Mutating an antibody Fv against a bacterial GIY-YIG nuclease family protein

The starting design is an antibody Fv that sits across strands, helices and loops of its target, a bacterial GIY-YIG nuclease family protein. All structures and effects on binding described here are computed estimates, and none has been tested by experiment.

Target sequence: MSDWTVYIIRCSDDSYYTGITTDVERRFEQHLSGKGAKYFYGRSPVEVVYTEYCENRSLASRREAQIKGLDRAQKIRLFSLPS

Starting design: VH: QVQLQQSDAELVKPGASVKISCKASGYTFILYAIHWAKQKPEQGLEWIGYIAPYSGAAKYNEKFKGKATLTADKSSSTAYMQLNSLTSEDSAVYFCKRKNIDHWGQGTTLTVSS VL: DIQMTQSPASLSVSVGETVTITCRASENIDALLAWYQQKQGKSPQLLVYAASYLEDGVPSRFSGSGSGTQYSLKINSLQSEDFGSYYCQHSFNLLLTFGGGTRLEIK

The two are predicted to dock like this:
Amino acid sequence: MSDWTVYIIRCSDDSYYTGITTDVERRFEQHLSGKGAKYFYGRSPVEVVYTEYCENRSLASRREAQIKGLDRAQKIRLFSLPS
Amino acid sequence: QVQLQQSDAELVKPGASVKISCKASGYTFILYAIHWAKQKPEQGLEWIGYIAPYSGAAKYNEKFKGKATLTADKSSSTAYMQLNSLTSEDSAVYFCKRKNIDHWGQGTTLTVSS
Amino acid sequence: DIQMTQSPASLSVSVGETVTITCRASENIDALLAWYQQKQGKSPQLLVYAASYLEDGVPSRFSGSGSGTQYSLKINSLQSEDFGSYYCQHSFNLLLTFGGGTRLEIK
Repeated sequence: MSDWTVYIIRCSDDSYYTGITTDVERRFEQHLSGKGAKYFYGRSPVEVVYTEYCENRSLASRREAQIKGLDRAQKIRLFSLPS
Repeated sequence: QVQLQQSDAELVKPGASVKISCKASGYTFILYAIHWAKQKPEQGLEWIGYIAPYSGAAKYNEKFKGKATLTADKSSSTAYMQLNSLTSEDSAVYFCKRKNIDHWGQGTTLTVSS
Repeated sequence: DIQMTQSPASLSVSVGETVTITCRASENIDALLAWYQQKQGKSPQLLVYAASYLEDGVPSRFSGSGSGTQYSLKINSLQSEDFGSYYCQHSFNLLLTFGGGTRLEIK
């Protein structure tokens, strides 16, 4: 079974990108090289600020949607906690 | 167990350059920026800048542009800070740090003396 | 750049007293603020993160509060081991900015 991770990336314009993947390092590289999400066409990834393990893709997708629905203060609280 | 291990104290003459290292372990190096800070004796901390290790992109506090150069070596999981044209004002303890969690290097003392 | 103004710069107090240290940011930092304690010759040690969350192992006499541009660190019933320097630090954007520090001296 593949492990799924929900992640948040801080971007060069101080925005935050939420996504899911089975390999955060590979996905980060894809975003940086222009082979990832279109969100990164005008900005670059700087660092990962949050990761959360999910048992499967369906749970990861639901969690991703929940996180995308958070306002800025709620996201800050989420990714300000120790890993 | 995230660790940031910095290089040893340096004693150098004015006008020289120095390269301070920060070796990271216990995490995926390329996914996190490394920040650098300067602390003169009995004074506060000054942010110097950060390095994004995978891309090699760096950002600097304007006060340190031309003084500091930040780099990273992905293969050794090591960040570097080079300080140029040293003067007595550069004598300080220098720290490396990850921004989002409490992991500081132990500090590197630089003494610039004639 | 977001500027941090920390006060007071120094404080001389007795064991058992209550101390409050403040940081004001020039812009909203969304509670992305940490408090550090630094003993002479050592690296700073995290006390509080995200404005109000206490780091594991930090005594409950420490507490953080604030939102927007104003933040405080409170130390109840000061102990002799609490002397040292205290710093706030924001991480709201890609810049890492520290307050000027507070030197806490025990009478």

Binder residues are labelled HC (heavy chain) or LC (light chain) and numbered sequentially along each chain, rather than by an antibody scheme. The HC loops cover target V46 to V48 and the helix bearing E25, F28, E29 and L32. The LC lies along the target from R72 to P82 and also reaches its R10 and D14. Each step mutates the parent, the best design so far.

Step 1 makes LC Y49F/F92Y. LC Y49, a framework residue, rests on target S80, L81 and P82, and LC F92 on target R72. The pair is predicted to be tolerated, and the parent stays. LC F49 keeps the same partners, suggesting that the hydroxyl is dispensable, while LC Y92 makes a backbone hydrogen bond to target R72.

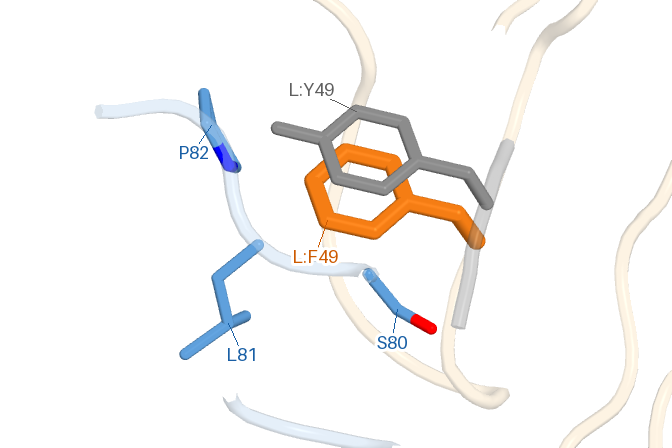
LC Y49F beside target S80, L81 and P82, with the old side chain gray, the new one orange and target residues blue. In every panel, a dashed line is a polar contact in that particular model; the text goes by what most predictions agree on, which may be fewer bonds.

Step 2 tries LC L32I/Y53P/S91G. LC L32 lies against target I76, LC Y53 meets target L81, and LC S91 grazes target R10. Predicted affinity is lower. The model finds no reliable placement, so the new contacts are unknown, though proline and glycine may disturb the loop shapes.

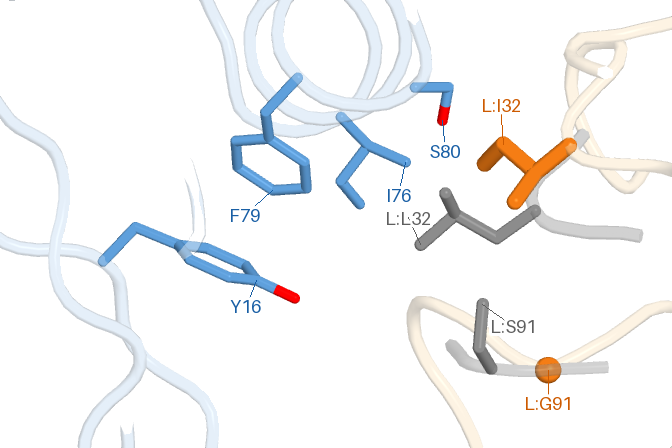
LC L32I/S91G with target Y16, I76, F79 and S80.

Step 3 combines HC L31I with LC L32F/A50P. HC L31 nestles against target F28 and V48, and its backbone hydrogen-bonds to that of V48. LC L32 contacts target I76, and LC A50 brushes target S80. By the model, this variant is less likely to bind. Its position is uncertain, perhaps because the replacements fit less well than the leucines.

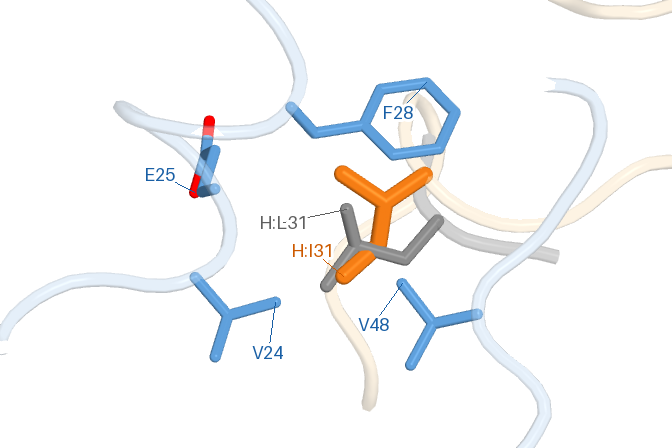
HC L31I with target V24, E25, F28 and V48.

Step 4 introduces HC Y50R/Y54E/N100E. HC Y50 covers target V46, HC Y54 covers target E29 and L32, and HC N100 skims target R10 and E47 to V49. Predicted affinity is about unchanged, so the parent is kept. The Fv shifts, with HC E54 against target F28 and L32 and HC E100 lacking a steady partner. HC R50 forms a salt bridge with target E47 but approaches positive R10, so attraction and repulsion may cancel.

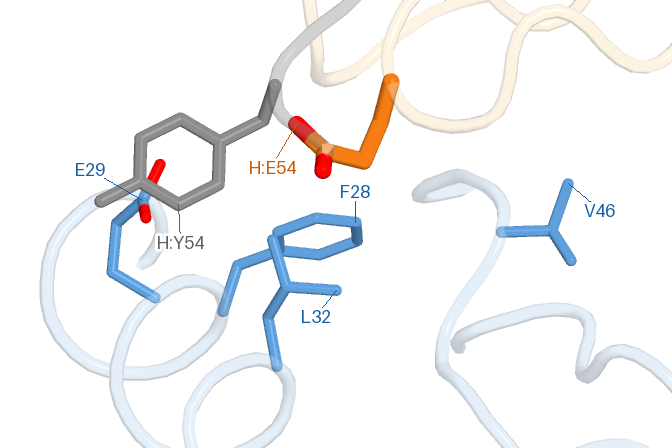
HC Y54E with target F28, E29, L32 and V46.

Step 5 makes HC A33P/A52S and LC S91M. HC A33 has a backbone hydrogen bond to target E47, while HC A52 and LC S91 lightly touch target V46 and R10, respectively. The combination is predicted to be severely damaging. No dependable complex emerges. Proline lacks a backbone NH, so loss of the bond to target E47 is one plausible cause.

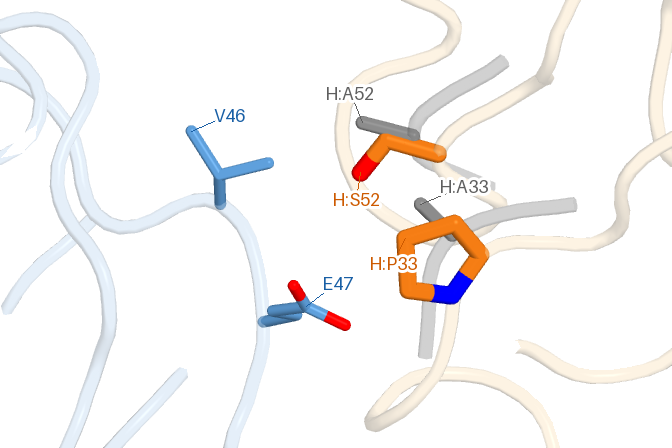
HC A33P/A52S with target V46 and E47.

Step 6 pairs HC L31F with LC A31L. The leucine sits on target F28 and V48, whereas the alanine has no regular partner. The modelled interface deteriorates. The Fv cannot be placed with confidence, possibly because a rigid ring is too bulky at HC 31.

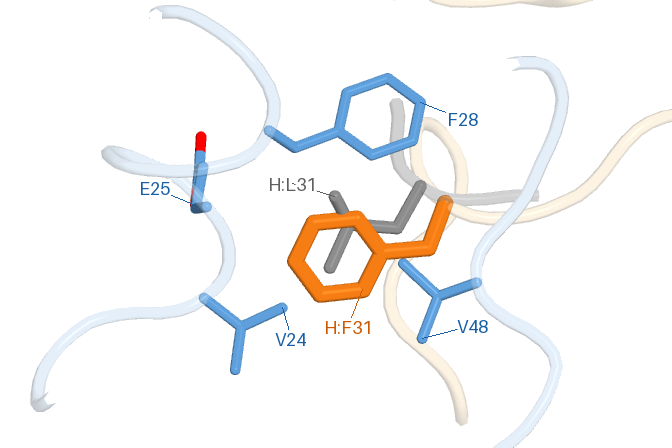
HC L31F with target V24, E25, F28 and V48.

Step 7 tries LC A31G/L32P/F92N. LC A31 has no steady contact, LC L32 meets target I76, and LC F92 meets target R72. The model makes this design less likely to bind. It yields no trustworthy contacts, but giving up two large hydrophobic side chains could cost packing.

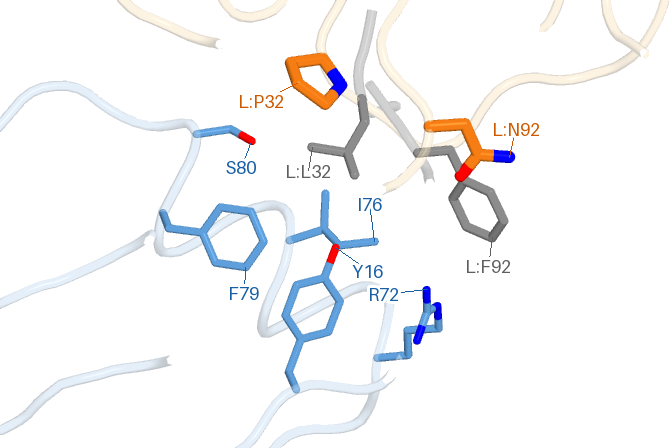
LC L32P/F92N with target Y16, R72, I76 and F79.

Step 8 joins HC N100D to LC D30K. HC N100 grazes the target strands, and LC D30 touches target I76 and forms a salt bridge with R72. These mutations are predicted to be tolerated, though they are not carried forward. HC D100 sits near the like charge of target E47, while LC K30 meets target A73 and makes a backbone hydrogen bond to R77. The original salt bridge appears replaceable.

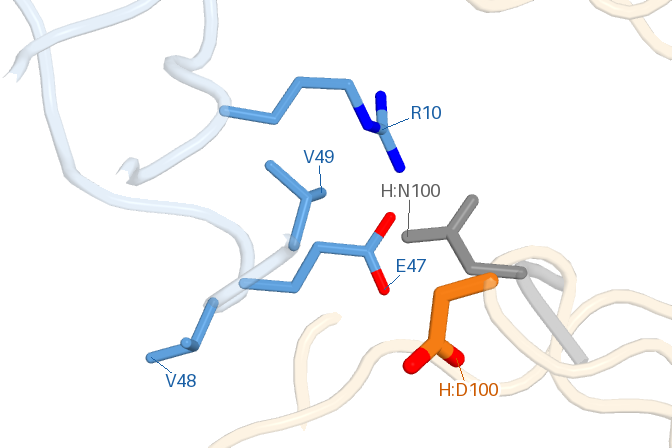
HC N100D with target R10, E47, V48 and V49.

Step 9 makes HC L31W and LC F92E, replacing the leucine on target F28 and V48 and the ring on target R72. Predicted affinity falls, and the starting design remains the parent. No convincing placement is found. Tryptophan may crowd its site, although the glutamate could equally be responsible.

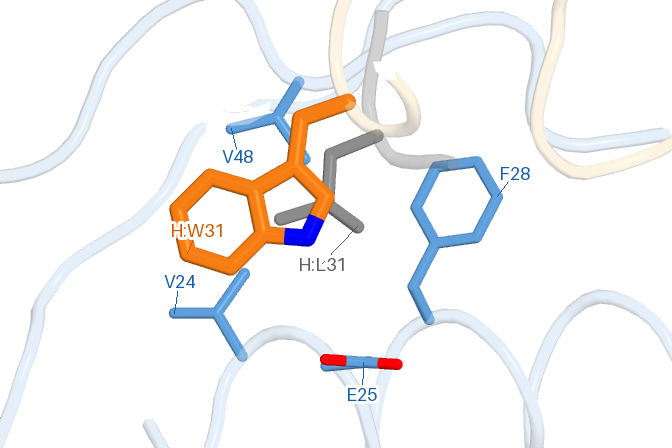
HC L31W with target V24, E25, F28 and V48.

Step 10 combines HC A57E/K99W with LC Y49I. HC A57 has no steady partner, HC K99 lies near target R10, and LC Y49 spans target S80 to P82. Predicted affinity is higher, and this design becomes the parent. In a shifted pose, HC E57 hydrogen-bonds to target S44, HC W99 rests on target F79, and LC I49 retains target L81 and P82. Trading repulsion between positive charges for aromatic packing probably helps, but no mutation is tested alone.

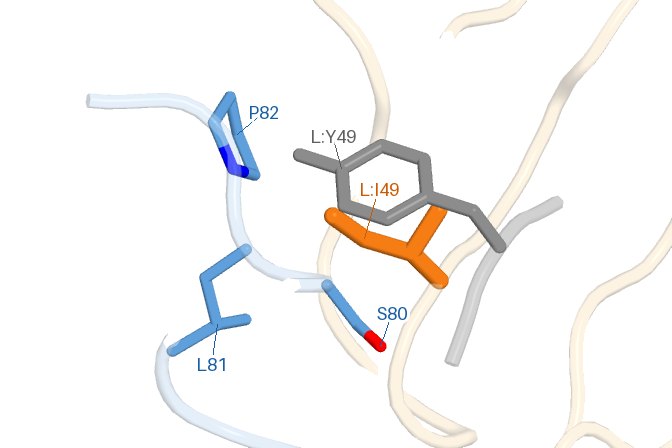
LC Y49I with target S80, L81 and P82.

Step 11 tries HC Y32L with LC L94H. In this parent, HC Y32 leans on target V48, and LC L94 on target R10, Y16 and F79. The pair is predicted to be damaging. LC H94 hydrogen-bonds to target R10 and D14, but HC L32 scarcely reaches target E47 and V48. The lost packing may outweigh the new bonds.

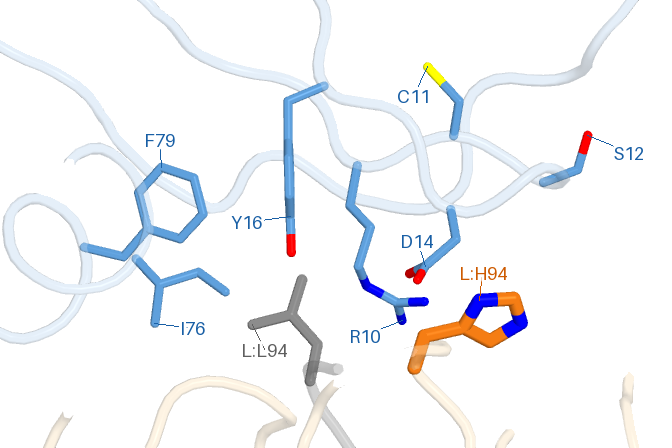
LC L94H with target R10, D14, Y16 and F79.

Step 12 makes LC I49L/L94S. LC I49 contacts target L81 and P82, and LC L94 contacts target R10, Y16 and F79. The modelled interface improves, and both mutations are carried forward. LC L49 keeps the same partners, while LC S94 touches target R10 and hydrogen-bonds to D14 through both backbone and side chain. A small hydroxyl-bearing residue plausibly suits this charged patch.

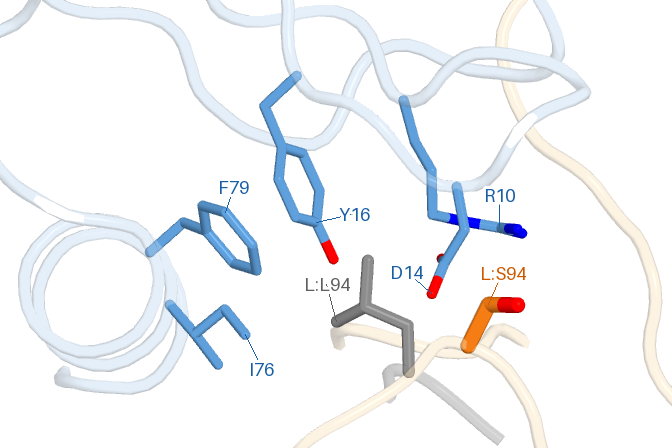
LC L94S with target R10, D14, Y16 and F79.

Step 13 introduces LC L49Y/F92D. LC L49 lies on target L81 and P82, and LC F92 now makes a backbone hydrogen bond to target R72. Binding becomes less likely, by the model. LC D92 gains a salt bridge with target R72 and LC Y49 adds target S80, but LC Y53 loses target L81 and P82, and LC L32 loses target R77. The local gains may come at the neighbours' expense.

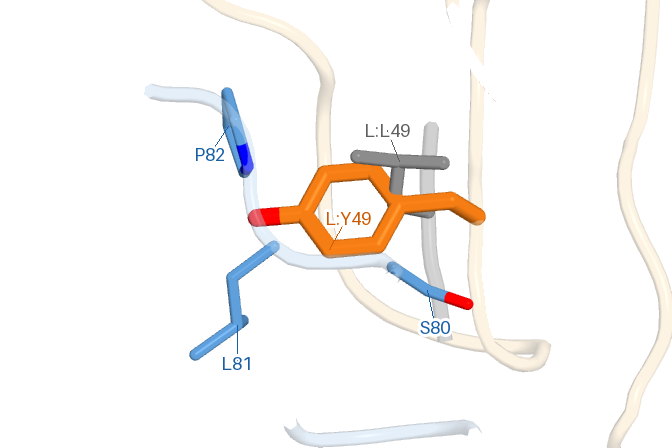
LC L49Y with target S80, L81 and P82.

Step 14 makes HC I30T/Y32H, where the isoleucine touches target E25 and the tyrosine touches target V48. The pair is predicted to be strongly advantageous and gives the new parent. HC H32 stays against target V48 and adds a hydrogen bond to its backbone, while HC T30 only grazes target E25 and F28. Elsewhere, LC S94 gains a hydrogen bond to target R10, and HC Y54 loses one to target E29. Histidine's mix of packing and bonding is a likely contributor, though threonine may also suit the acidic surroundings.

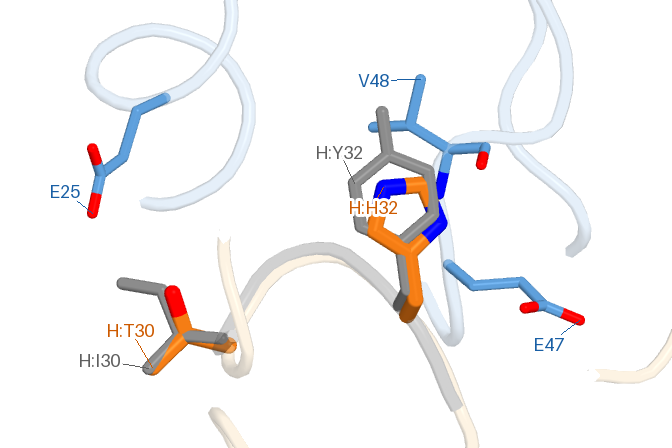
HC I30T/Y32H with target E25, E47 and V48.

Step 15 pairs HC Y54K with LC F92D. The tyrosine covers target F28, E29 and L32, and the phenylalanine has its backbone bond to target R72. Predicted affinity is lower than the parent's. Salt bridges form from HC K54 to target E29 and from LC D92 to target R72, yet the LC loses contacts with target A73 and L81 and the serine's bond to R10. LC F92D is a suspect because step 13 shares it, but it is never isolated.

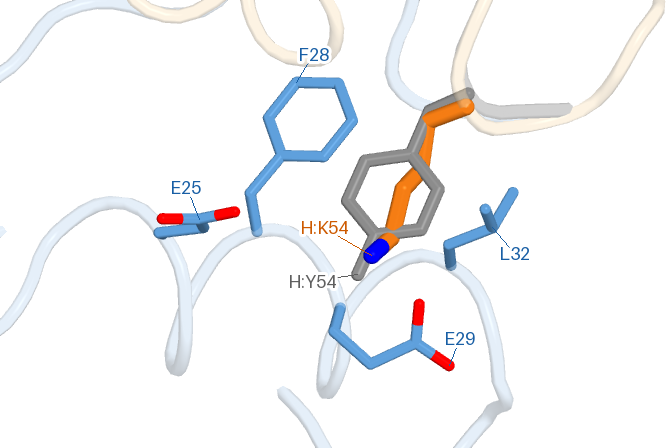
HC Y54K with target E25, F28, E29 and L32.

Step 16 tries HC S55P with LC N93D. HC S55 sits against target L32, and LC N93 brushes target D14 and R72. The modelled interface deteriorates sharply. Both positions keep their partners, but hydrogen bonds vanish between HC E57 and target S44 and between LC S94 and target R10. Altered loop geometry may be unsettling these neighbours.

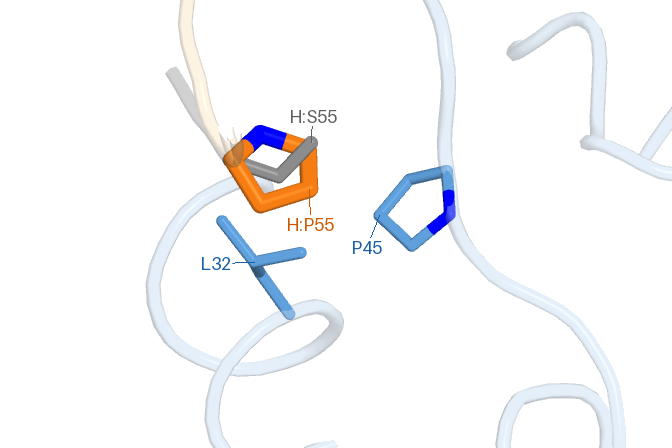
HC S55P with target L32 and P45.

Step 17 makes LC L49Y/Y53K/N93G. LC L49 touches target L81, LC Y53 covers target L81 and P82, and LC N93 skims target D14 and R72. The set is predicted to be damaging. LC Y49 reaches target L81 and P82, and LC G93 grazes target R72, but LC K53 finds no steady partner and LC A50 loses target L81. Thinner cover of this hydrophobic patch may outweigh gains elsewhere, such as a hydrogen bond from HC H35 to target R10.

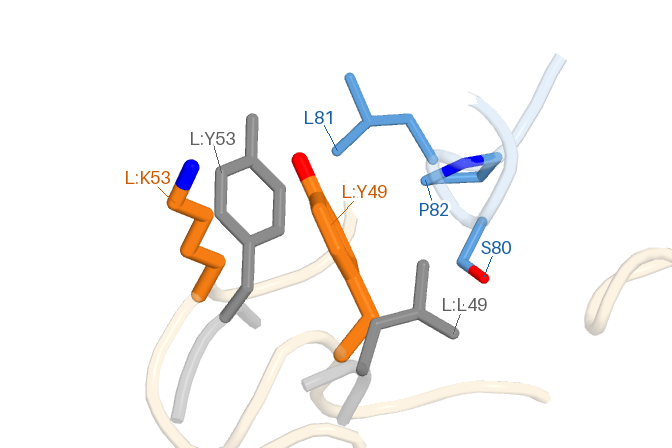
LC L49Y/Y53K with target S80, L81 and P82.

Step 18 combines HC L31V/S55N with LC A31D. HC L31 contacts target E25, F28 and V48, HC S55 meets target L32, and LC A31 just reaches target R77. By the model, the variant is far less likely to bind. HC V31 loses target E25, which HC T28 picks up, and the other contacts persist. These small differences do not explain so large a drop.

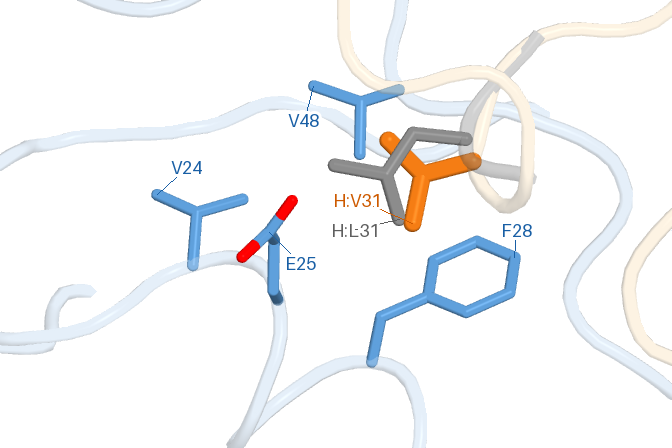
HC L31V with target V24, E25, F28 and V48.

The best design overall comes from step 14 and carries HC I30T/Y32H/A57E/K99W and LC Y49L/L94S. Its interface is modelled with confidence, and its predicted affinity is far higher than the starting design's.

Final design: VH: QVQLQQSDAELVKPGASVKISCKASGYTFTLHAIHWAKQKPEQGLEWIGYIAPYSGEAKYNEKFKGKATLTADKSSSTAYMQLNSLTSEDSAVYFCKRWNIDHWGQGTTLTVSS VL: DIQMTQSPASLSVSVGETVTITCRASENIDALLAWYQQKQGKSPQLLVLAASYLEDGVPSRFSGSGSGTQYSLKINSLQSEDFGSYYCQHSFNSLLTFGGGTRLEIK

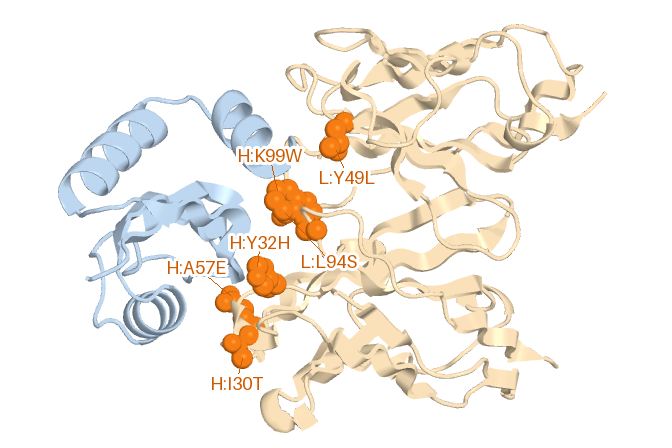
The final complex, with the target pale blue, the binder pale orange and side chains that differ from the start as orange spheres.

Because mutations always come in groups, this target's preferences at single positions are inferences. On the HC, the predictions favor leucine at 31 against target F28 and V48, a hydrogen-bonding histidine at 32, and an available backbone NH at 33 for target E47. They also favor a small serine at HC 55 beside target L32, a hydrogen-bond acceptor at HC 57 for target S44, and a large aromatic rather than a positive charge at HC 99, near target R10 and F79. On the LC, they favor leucine at 32 against target I76, an aliphatic residue at 49 and tyrosine at 53 over target L81, an aromatic at 92, and a small polar residue at 94 for target R10 and D14.

The predictions argue against putting proline in the contact loops, reshaping HC L31 or LC L32, and replacing the LC 53 or 92 rings with charges. No step that adds a salt bridge raises predicted affinity, so the model favors close packing supported by well-placed hydrogen bonds.